# Mutating a minibinder against a DUF177 domain protein

The target is a DUF177 domain-containing protein from Alphaproteobacteria.

Target sequence: MSSLTCFVNIDTLTSTPHDFHLVANREEQLEIAKRLNLLFVKGVDAQLHLEKNGLIALTGRIKANIAQECVRTLVPVTQYLDINVNEFFYLASEEDKKELDLDELETAEPLEGHVLDLGEVVIQLISLNLNPYPVAPESEPIEYHDENNSSSPFDVLKKKE

Starting binder: RRRRRFLFRLFNRYYEKLPSRHRPEFEELFERFLDFIDFDDDDDDDDDDFRFFREIFKFIFQFVYNRRQ

Backbone model:
């Protein structure tokens, strides 16, 4: 259970969702930090739901606690990622391609085989959601720490807008 | 392929994080970067390509963002 290693045979999927809970262990955290060029990874937790209704649909949430280098001062900056998972996959076989419309083909990822690596999907979604401009709040002399306060619903509302 | 799909997804994510006044320049730089990408080169090590793309887009983002700050 405490691992990102999760390979799913898509032939076993139905329209009834299967639930997966992936939690990165220490070795995986070190590997992710290396792969994604992060200072370190403190945690990765993914609650995922996988089902097949024509397309293979992966939904859920990824929460990641990572550190990046501040672009201005080079000090570590903790980043908390909260990623909505809404990913679609299809077999690259000719029959599956004929049943998809153009929008689904543009938004869904082709699978070259029948095995879906959920851990790899999680890592790539984190990669896509990394902050391109991490800035430490304490880079200023005065202490106003609203950016790192996860109890502020105002920041969440602005992000959703 | 996976590289092209990843690249465009990364572009869209960074584009949405930029103030709107910077978006045209970011898009222009992205299109020039596309001219240098060979999607037909089937290198088996996609992870190195993804890291490279991320570092390039991070650089372009920071360059554009800092131009007017």
């Amino acid at each position: 259970m405490s691992s990102l290693t999760c390979f799913v045979n898509i032939d076993t999927l139905t329209s009834t969702p299967h639930d997966f809970h992936l939690v990165a262990n220490r070795e995986e955290q070190l590997e992710i930090a290396k792969r994604l060029n992060l200072l370190f990874v403190k945690g990765v937790d993914a609650q995922l739901h996988l089902e097949k209704n024509g397309l293979i649909a992966l939904t859920g949430r990824i929460k990641a606690n990572i550190a990046q280098e501040c672009v201005r001062t080079l000090v570590p900056v903790t980043q908390y990622l909260d990623i909505n998972v809404n990913e679609f996959f299809y077999l690259a076989s000719e029959e599956d391609k004929k049943e998809l419309d153009l929008d689904e083909l543009e938004t869904a990822e082709p699978l070259e085989g029948h095995v879906l690596d959920l851990g790899e999907v999680v890592i790539q979604l984190i990669s896509l959601n990394l902050n391109p401009y991490p800035v430490a709040p304490e880079s200023e002399p005065i202490e106003y720490h609203d950016e790192n306060n996860s109890s502020s619903p105002f920041d969440v509302l602005k992000k959703k807008e | 392929r996976r590289r092209r799909r990843f690249l465009f997804r990364l572009f869209n994510r960074y584009y949405e994080k930029l103030p709107s006044r910077h978006r045209p320049e970011f898009e222009e730089l992205f299109e020039r970067f596309l001219d240098f990408i060979d999607f037909d080169d089937d290198d088996d090590d996609d992870d190195d390509d993804f890291r490279f793309f991320r570092e390039i887009f991070k650089f372009i983002f920071q360059f554009v963002y800092n131009r007017r700050q």

All structures here are predicted, and each outcome comes from comparing computed interfaces, with nothing measured.

## Phe6Leu and Asp47Tyr

What do Phe6Leu in the binder's first helix and Asp47Tyr in its third do to the starting design, our baseline? Predicted affinity decreases, so the baseline stays. Phe6 rests against target Leu128, and Asp47 forms a salt bridge with target Arg35. Leucine offers less surface and tyrosine has no charge, but the candidate cannot be placed reliably enough to show its new contacts.

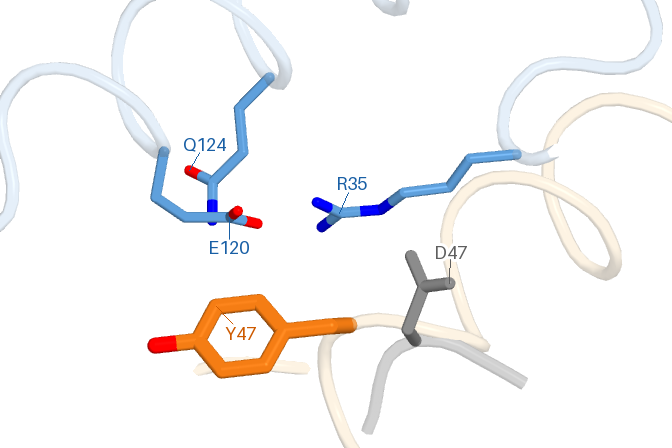
Asp47Tyr near target Arg35, Glu120 and Gln124, with the old side chain gray, the new one orange and target residues blue. Here and below, any dashes link polar atoms that lie close in one sampled model; the description keeps to bonds found in a majority of the models.

## Arg5Gln, Arg13Met, Lys17Arg and Glu55Pro

How does the binder take Arg5Gln, Arg13Met, Lys17Arg and Glu55Pro? Predicted affinity decreases sharply, and none is kept. In the baseline, Arg5 pairs with target Glu109 and hydrogen-bonds to the backbone of Thr107. Binder Arg13 and Glu55 hydrogen-bond to target Asn129 and Asn37 respectively, while Lys17 touches target Pro132. The new binding mode is uncertain; lost polar contacts or a helix kinked by proline could be responsible.

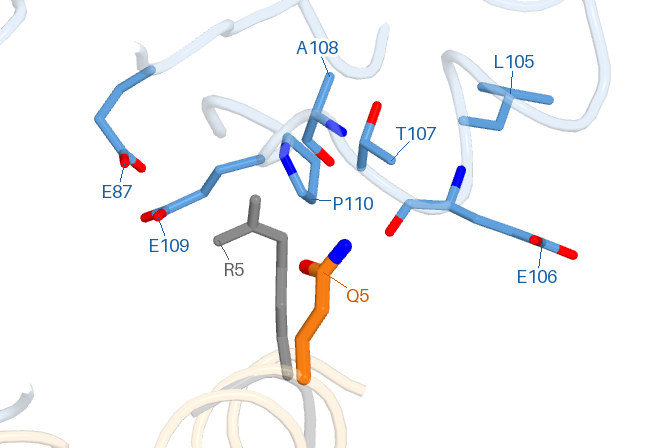
Arg5Gln, laid onto the baseline pose, near target Thr107, Ala108 and Glu109.

## Arg5Asn and Glu55Arg

What about Arg5Asn with Glu55Arg? The result is a large decrease in predicted affinity, with no dependable placement, and the baseline stands. Asparagine is short and neutral, so it cannot reproduce the salt bridge to target Glu109. Arginine at binder position 55 also reverses the charge facing target Asn37.

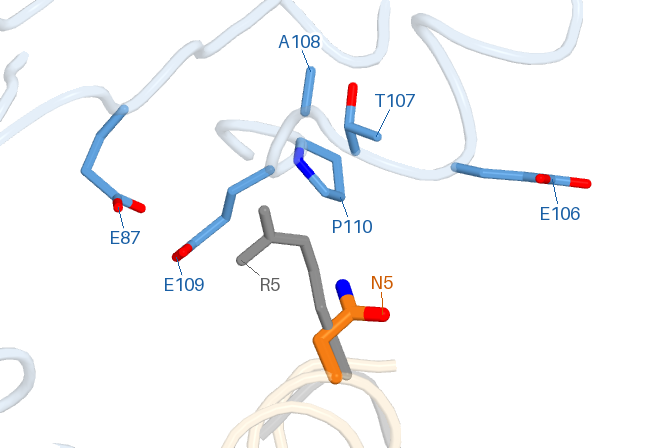
Arg5Asn, overlaid on the baseline pose, beside target Thr107 and Glu109.

## Phe6Leu and Glu55Arg

How do Phe6Leu and Glu55Arg fare together? Predicted affinity decreases steeply, and both are dropped. The pair alters the binder's contacts with target Leu128 and Asn37, leaving the docking unresolved. Phe6Leu did less badly alongside Asp47Tyr, which suggests that Glu55Arg is the costlier partner.

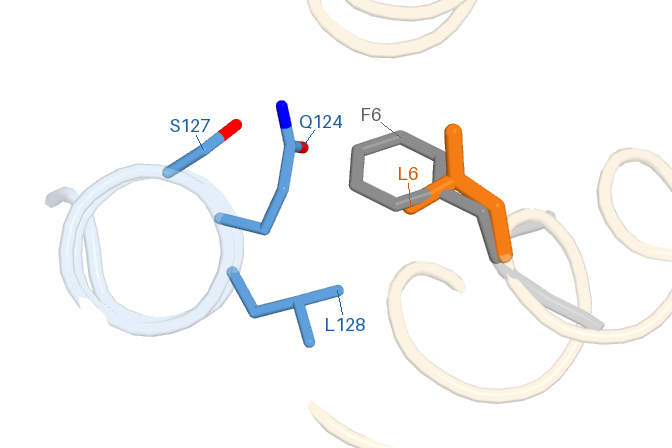
Phe6Leu, superimposed on the baseline pose, near target Gln124, Ser127 and Leu128.

## Arg2Lys, Arg9His, Phe50Tyr and Arg54Tyr

What follows from Arg2Lys, Arg9His, Phe50Tyr and Arg54Tyr? A large decrease in predicted affinity rules the set out. Binder Arg2 and Arg9 form salt bridges with target Glu109 and Glu87 respectively, and Phe50 lies against target Gln124. Binder Arg54 touches target Leu36 and hydrogen-bonds to Ser127 and the Arg35 backbone. Mostly neutral histidine may weaken the pairing with Glu87, though no trustworthy pose shows this.

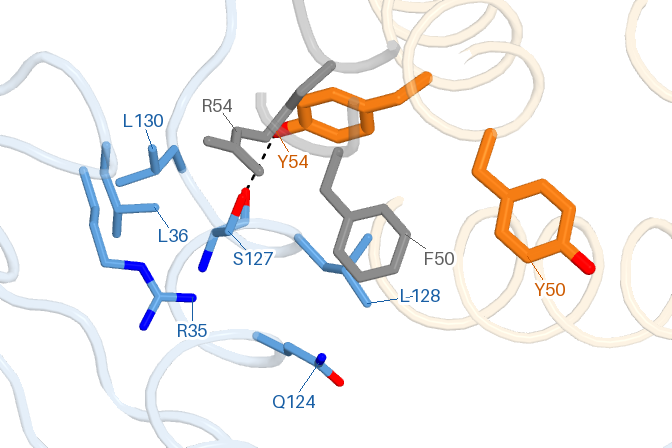
Arg54Tyr and Phe50Tyr among target Arg35, Leu36, Gln124 and Ser127.

## Phe6Gly, Arg54Asn, Gln62Ser and Tyr65Gln

Where do Phe6Gly, Arg54Asn, Gln62Ser and Tyr65Gln lead? Predicted affinity decreases greatly, so the baseline holds. Binder Gln62 and Tyr65 both lean on target Tyr133, and Gln62 hydrogen-bonds to the backbone of target Pro132. Every replacement is smaller, and glycine leaves no side chain for target Leu128. Lost packing may be why the candidate finds no clear position.

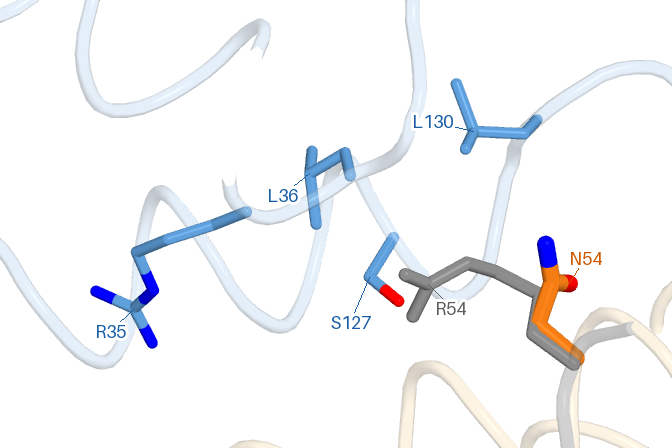
Arg54Asn, laid onto the baseline pose, near target Arg35, Leu36 and Ser127.

## Arg2His, Arg5His, Phe6Met and Gln62Trp

What is the effect of Arg2His, Arg5His, Phe6Met and Gln62Trp? Predicted affinity again decreases heavily, and nothing carries forward. Both arginines that pair with target Glu109 are gone, as is the ring against target Leu128, while tryptophan adds bulk by target Tyr133. With the complex poorly defined, these effects cannot be separated.

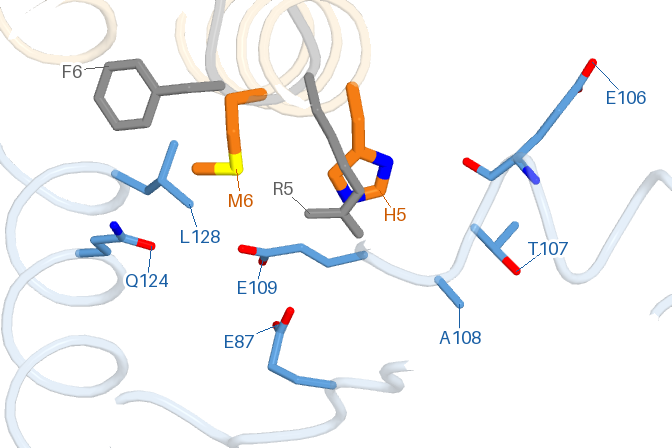
Arg5His and Phe6Met near target Thr107, Glu109 and Leu128.

## Arg5Gln, Tyr14Phe, Phe50Tyr and Asn66Glu

How do Arg5Gln, Tyr14Phe, Phe50Tyr and Asn66Glu compare with the baseline? They bring a large decrease in predicted affinity and are discarded. Binder Tyr14 touches target Pro132, and Asn66 hydrogen-bonds to target Tyr133. The aromatic swaps only move hydroxyl groups, so the lost charge at position 5 or the longer side chain at 66 seems more suspect, although the new contacts are unknown.

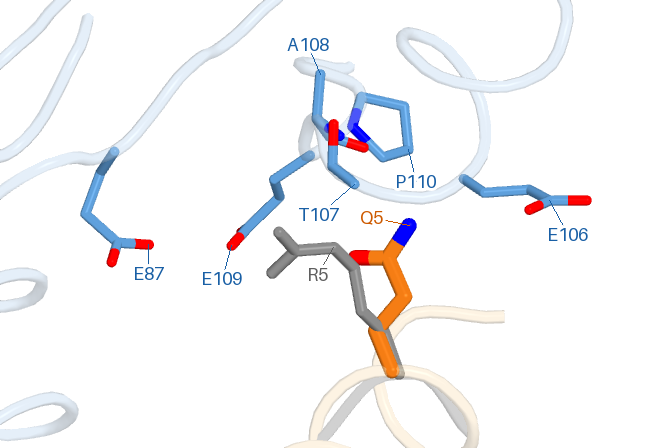
Arg5Gln, overlaid on the baseline pose, with target Thr107, Ala108 and Glu109.

## Arg2Ala, Arg5Gln, Arg9Glu and Arg54Lys

What happens with Arg2Ala, Arg5Gln, Arg9Glu and Arg54Lys? Predicted affinity decreases by a wide margin, leaving the baseline in place. No convincing complex emerges. The first helix loses its salt-bridging partners for target Glu109 and Glu87, and binder Glu9 could repel Glu87. Lysine retains the charge at position 54 but has fewer hydrogen-bond donors.

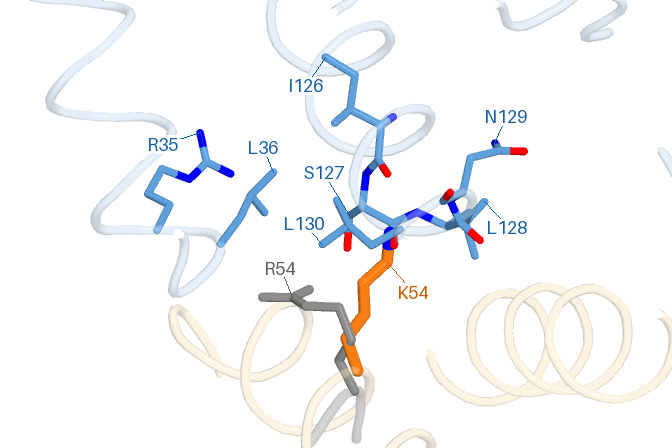
Arg54Lys, superimposed on the baseline pose, near target Arg35, Leu36 and Ser127.

## Arg5Ala, Tyr14Glu, Arg54Gln and Glu55Tyr

And Arg5Ala, Tyr14Glu, Arg54Gln and Glu55Tyr? The decrease in predicted affinity is large, and the set is dropped. Alanine cannot bond to target Thr107 or Glu109 through its side chain, and glutamate replaces a ring against nonpolar target Pro132. The other mutations alter the face toward target Arg35 and Asn37. An uncertain pose leaves each one's share unknown.

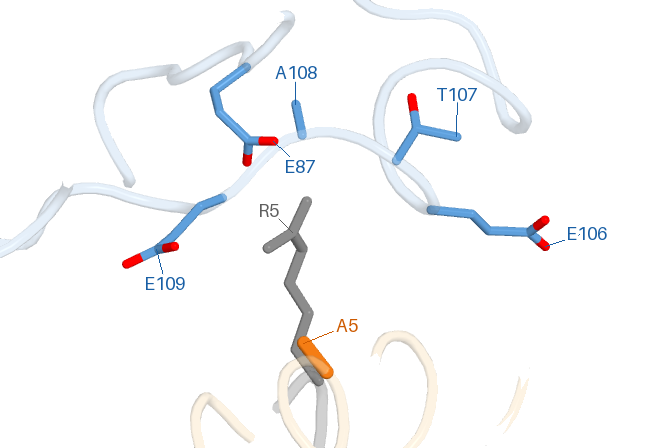
Arg5Ala, laid onto the baseline pose, near target Thr107, Ala108 and Glu109.

## Arg13Pro, Phe50His, Glu55Trp and Lys58Phe

How does the design respond to Arg13Pro, Phe50His, Glu55Trp and Lys58Phe? Its predicted affinity decreases sharply, so the baseline continues. Proline cannot replace Arg13's hydrogen bond to target Asn129 and may distort the first helix. Rings also arrive at binder positions 55 and 58, which face target Asn37 and Pro132, but their fit cannot be judged from so doubtful a model.

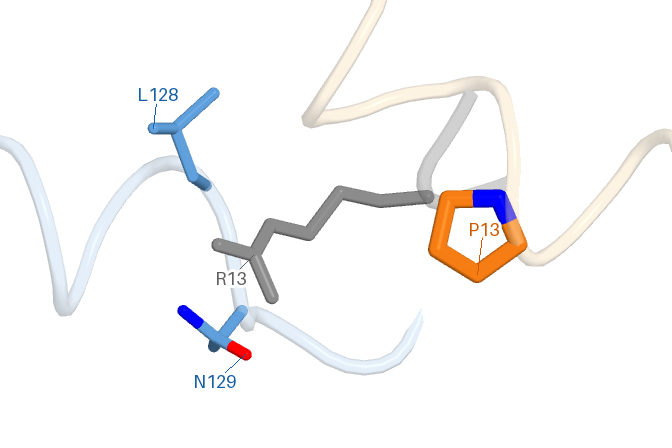
Arg13Pro, overlaid on the baseline pose, beside target Leu128 and Asn129.

## Arg2Leu and Arg13His

What do Arg2Leu and Arg13His change? Predicted affinity decreases, and neither is kept. Leucine cannot form a salt bridge with target Glu109, and histidine may be too short to reach target Leu128 and Asn129 as Arg13 does. Both are inferences, since the candidate's placement is unreliable.

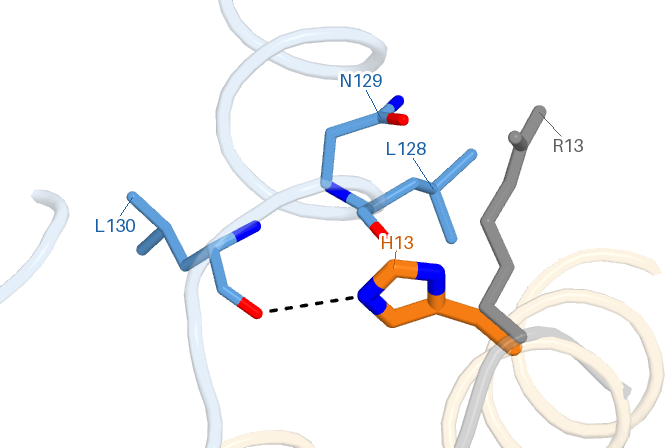
Arg13His near target Leu128, Asn129 and Leu130.

## Arg2Lys and Gln62Leu

What comes of Arg2Lys with Gln62Leu? There is a decrease in predicted affinity, and the baseline remains. Lysine preserves the charge facing target Glu109 but changes its geometry, while leucine's side chain cannot hydrogen-bond to the target's Pro132 backbone. Without a well-defined complex, either could be the cause.

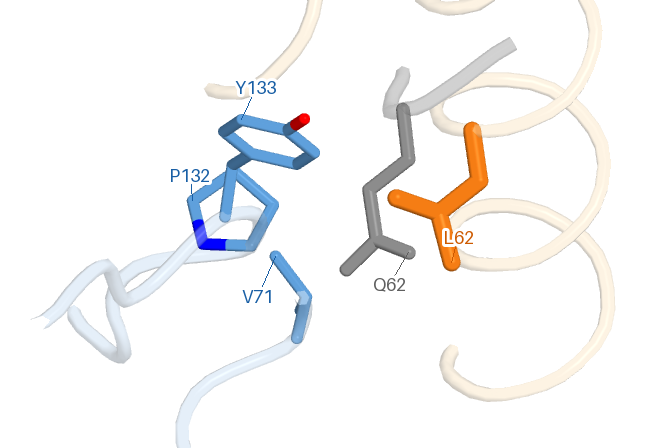
Gln62Leu near target Val71, Pro132 and Tyr133.

## Asp47Pro and Asn66Asp

How do Asp47Pro and Asn66Asp play out? Predicted affinity increases, and this candidate becomes the baseline. Pro47 lies against target Arg35 in place of the salt bridge, while Asp66 keeps both the hydrogen bond and the packing with target Tyr133. Binder Arg54 gains a hydrogen bond to the target's Leu36 backbone, Glu55 settles against target Asn37, and Phe50 loses its packing with target Gln124.

Proline often suits the start of a helix, and aspartate is a strong hydrogen-bond acceptor. Either might help, but neither is tested alone.

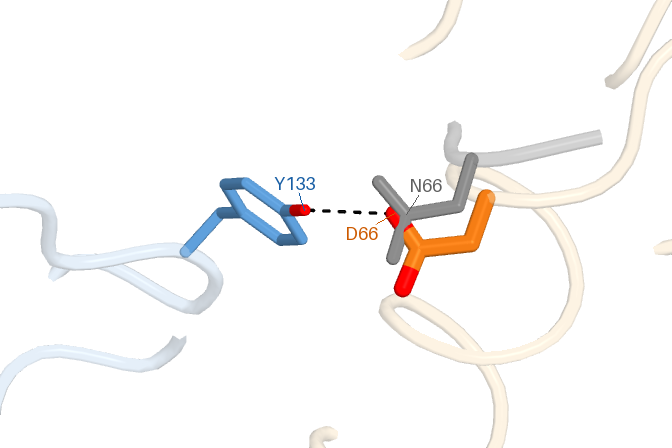
Asn66Asp beside target Tyr133.

## Phe6Tyr, Ile56Thr, Lys58Gln and Gln62Arg

What do Phe6Tyr, Ile56Thr, Lys58Gln and Gln62Arg do to this baseline? Predicted affinity increases, and all are carried forward. Tyr6 keeps a ring against target Leu128 and adds a hydrogen bond to target Ser127, a plausible benefit. Arg62 still meets target Val71 and Tyr133, though without the bond to the Pro132 backbone in this model. Gln58 only grazes target Leu130 and Pro132, where lysine packed against Pro132. Position 56 makes no steady contact either way.

The binder also shifts, losing packing from Arg5 to target Glu109 and from Pro47 and Arg51 to target Arg35, so the contacts explain the gain only partly.

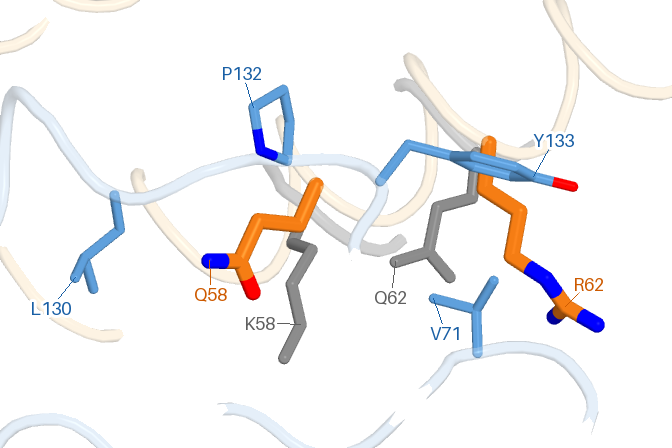
Gln62Arg and Lys58Gln near target Val71, Leu130, Pro132 and Tyr133.

## Phe36Glu and Glu55Gln

What about Phe36Glu in the second helix, together with Glu55Gln? Predicted affinity is essentially unchanged, and the baseline stays. Binder position 36 has no lasting contact with the target before or after. Gln55 hydrogen-bonds to target Asn37, which glutamate only brushed, and binder Arg5 regains its packing with target Glu109. Extra contacts evidently need not improve the prediction.

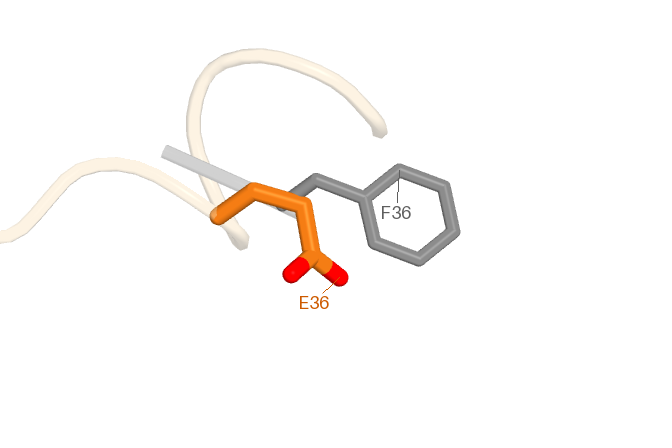
Phe36Glu, with no target residue close enough to be drawn.

## Lys17Gln, Asp45Leu, Phe50Met and Arg54Leu

How do Lys17Gln, Asp45Leu, Phe50Met and Arg54Leu fare? Predicted affinity increases, giving a new baseline. Met50 fits against target Leu36 and Gln124, where phenylalanine only skimmed Gln124. Leu54 keeps arginine's contact with target Leu36 and trades Ser127 for Leu130. Gln17 stays on target Pro132, and Leu45, in a loop, makes slight contact with target Gln124, which aspartate did not steadily reach.

As the binder shifts, Pro47 returns to target Arg35, and Arg2 swaps packing against target Pro110 for a hydrogen bond to its backbone. Nonpolar side chains meeting the target's leucines plausibly explain the gain, though no mutation is isolated.

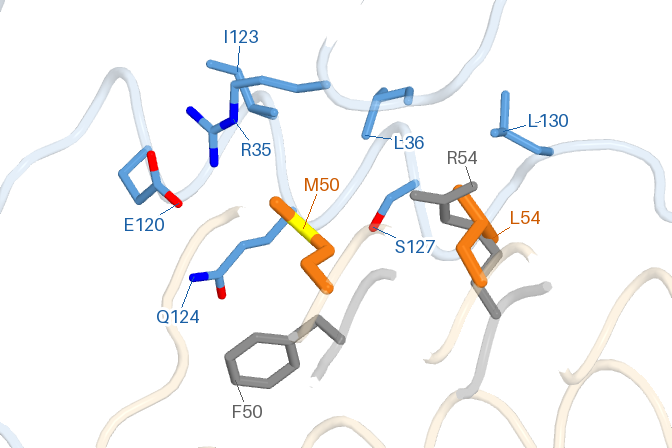
Arg54Leu and Phe50Met among target Leu36, Gln124, Ser127 and Leu130.

## The best design

This last baseline is the best design, with a confidently modelled interface and far higher predicted affinity than the start. It carries Phe6Tyr, Lys17Gln, Asp45Leu, Asp47Pro, Phe50Met, Arg54Leu, Ile56Thr, Lys58Gln, Gln62Arg and Asn66Asp.

Final binder: RRRRRYLFRLFNRYYEQLPSRHRPEFEELFERFLDFIDFDDDDDLDPDDMRFFLETFQFIFRFVYDRRQ

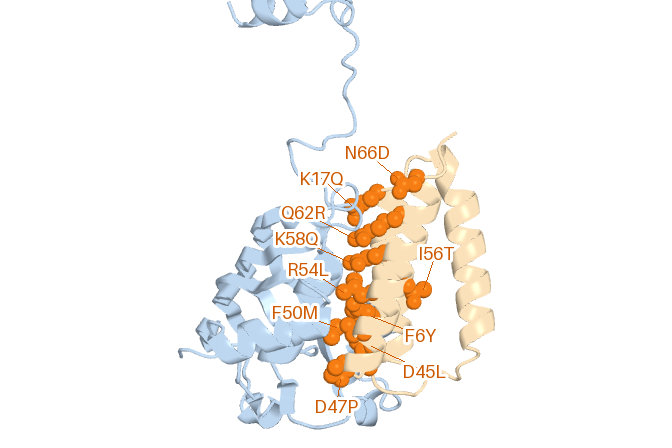
The final complex, with the target pale blue, the binder pale orange and side chains that differ from the start as orange spheres.

## What this target wants

The predictions favor arginines at binder positions 2, 5 and 9, facing target Glu109 and Glu87, and at 13, reaching target Asn129. Position 6 suits tyrosine, whose ring joins binder Leu10 on target Leu128 while its hydroxyl reaches target Ser127.

On the third helix, they favor proline at 47 against target Arg35, and nonpolar, non-aromatic side chains at 50 and 54 around target Leu36 and Leu130. Target Pro132 and Tyr133 are covered by the binder's Tyr14, Phe61 and Tyr65 rings, with Arg62 and Asp66 supplying hydrogen bonds in the final model.

They disfavor replacing those first-helix arginines, removing the ring at 6, and placing proline, arginine or a large aromatic at 55. Because every candidate combines mutations, these are patterns across designs, and no single position's effect is established.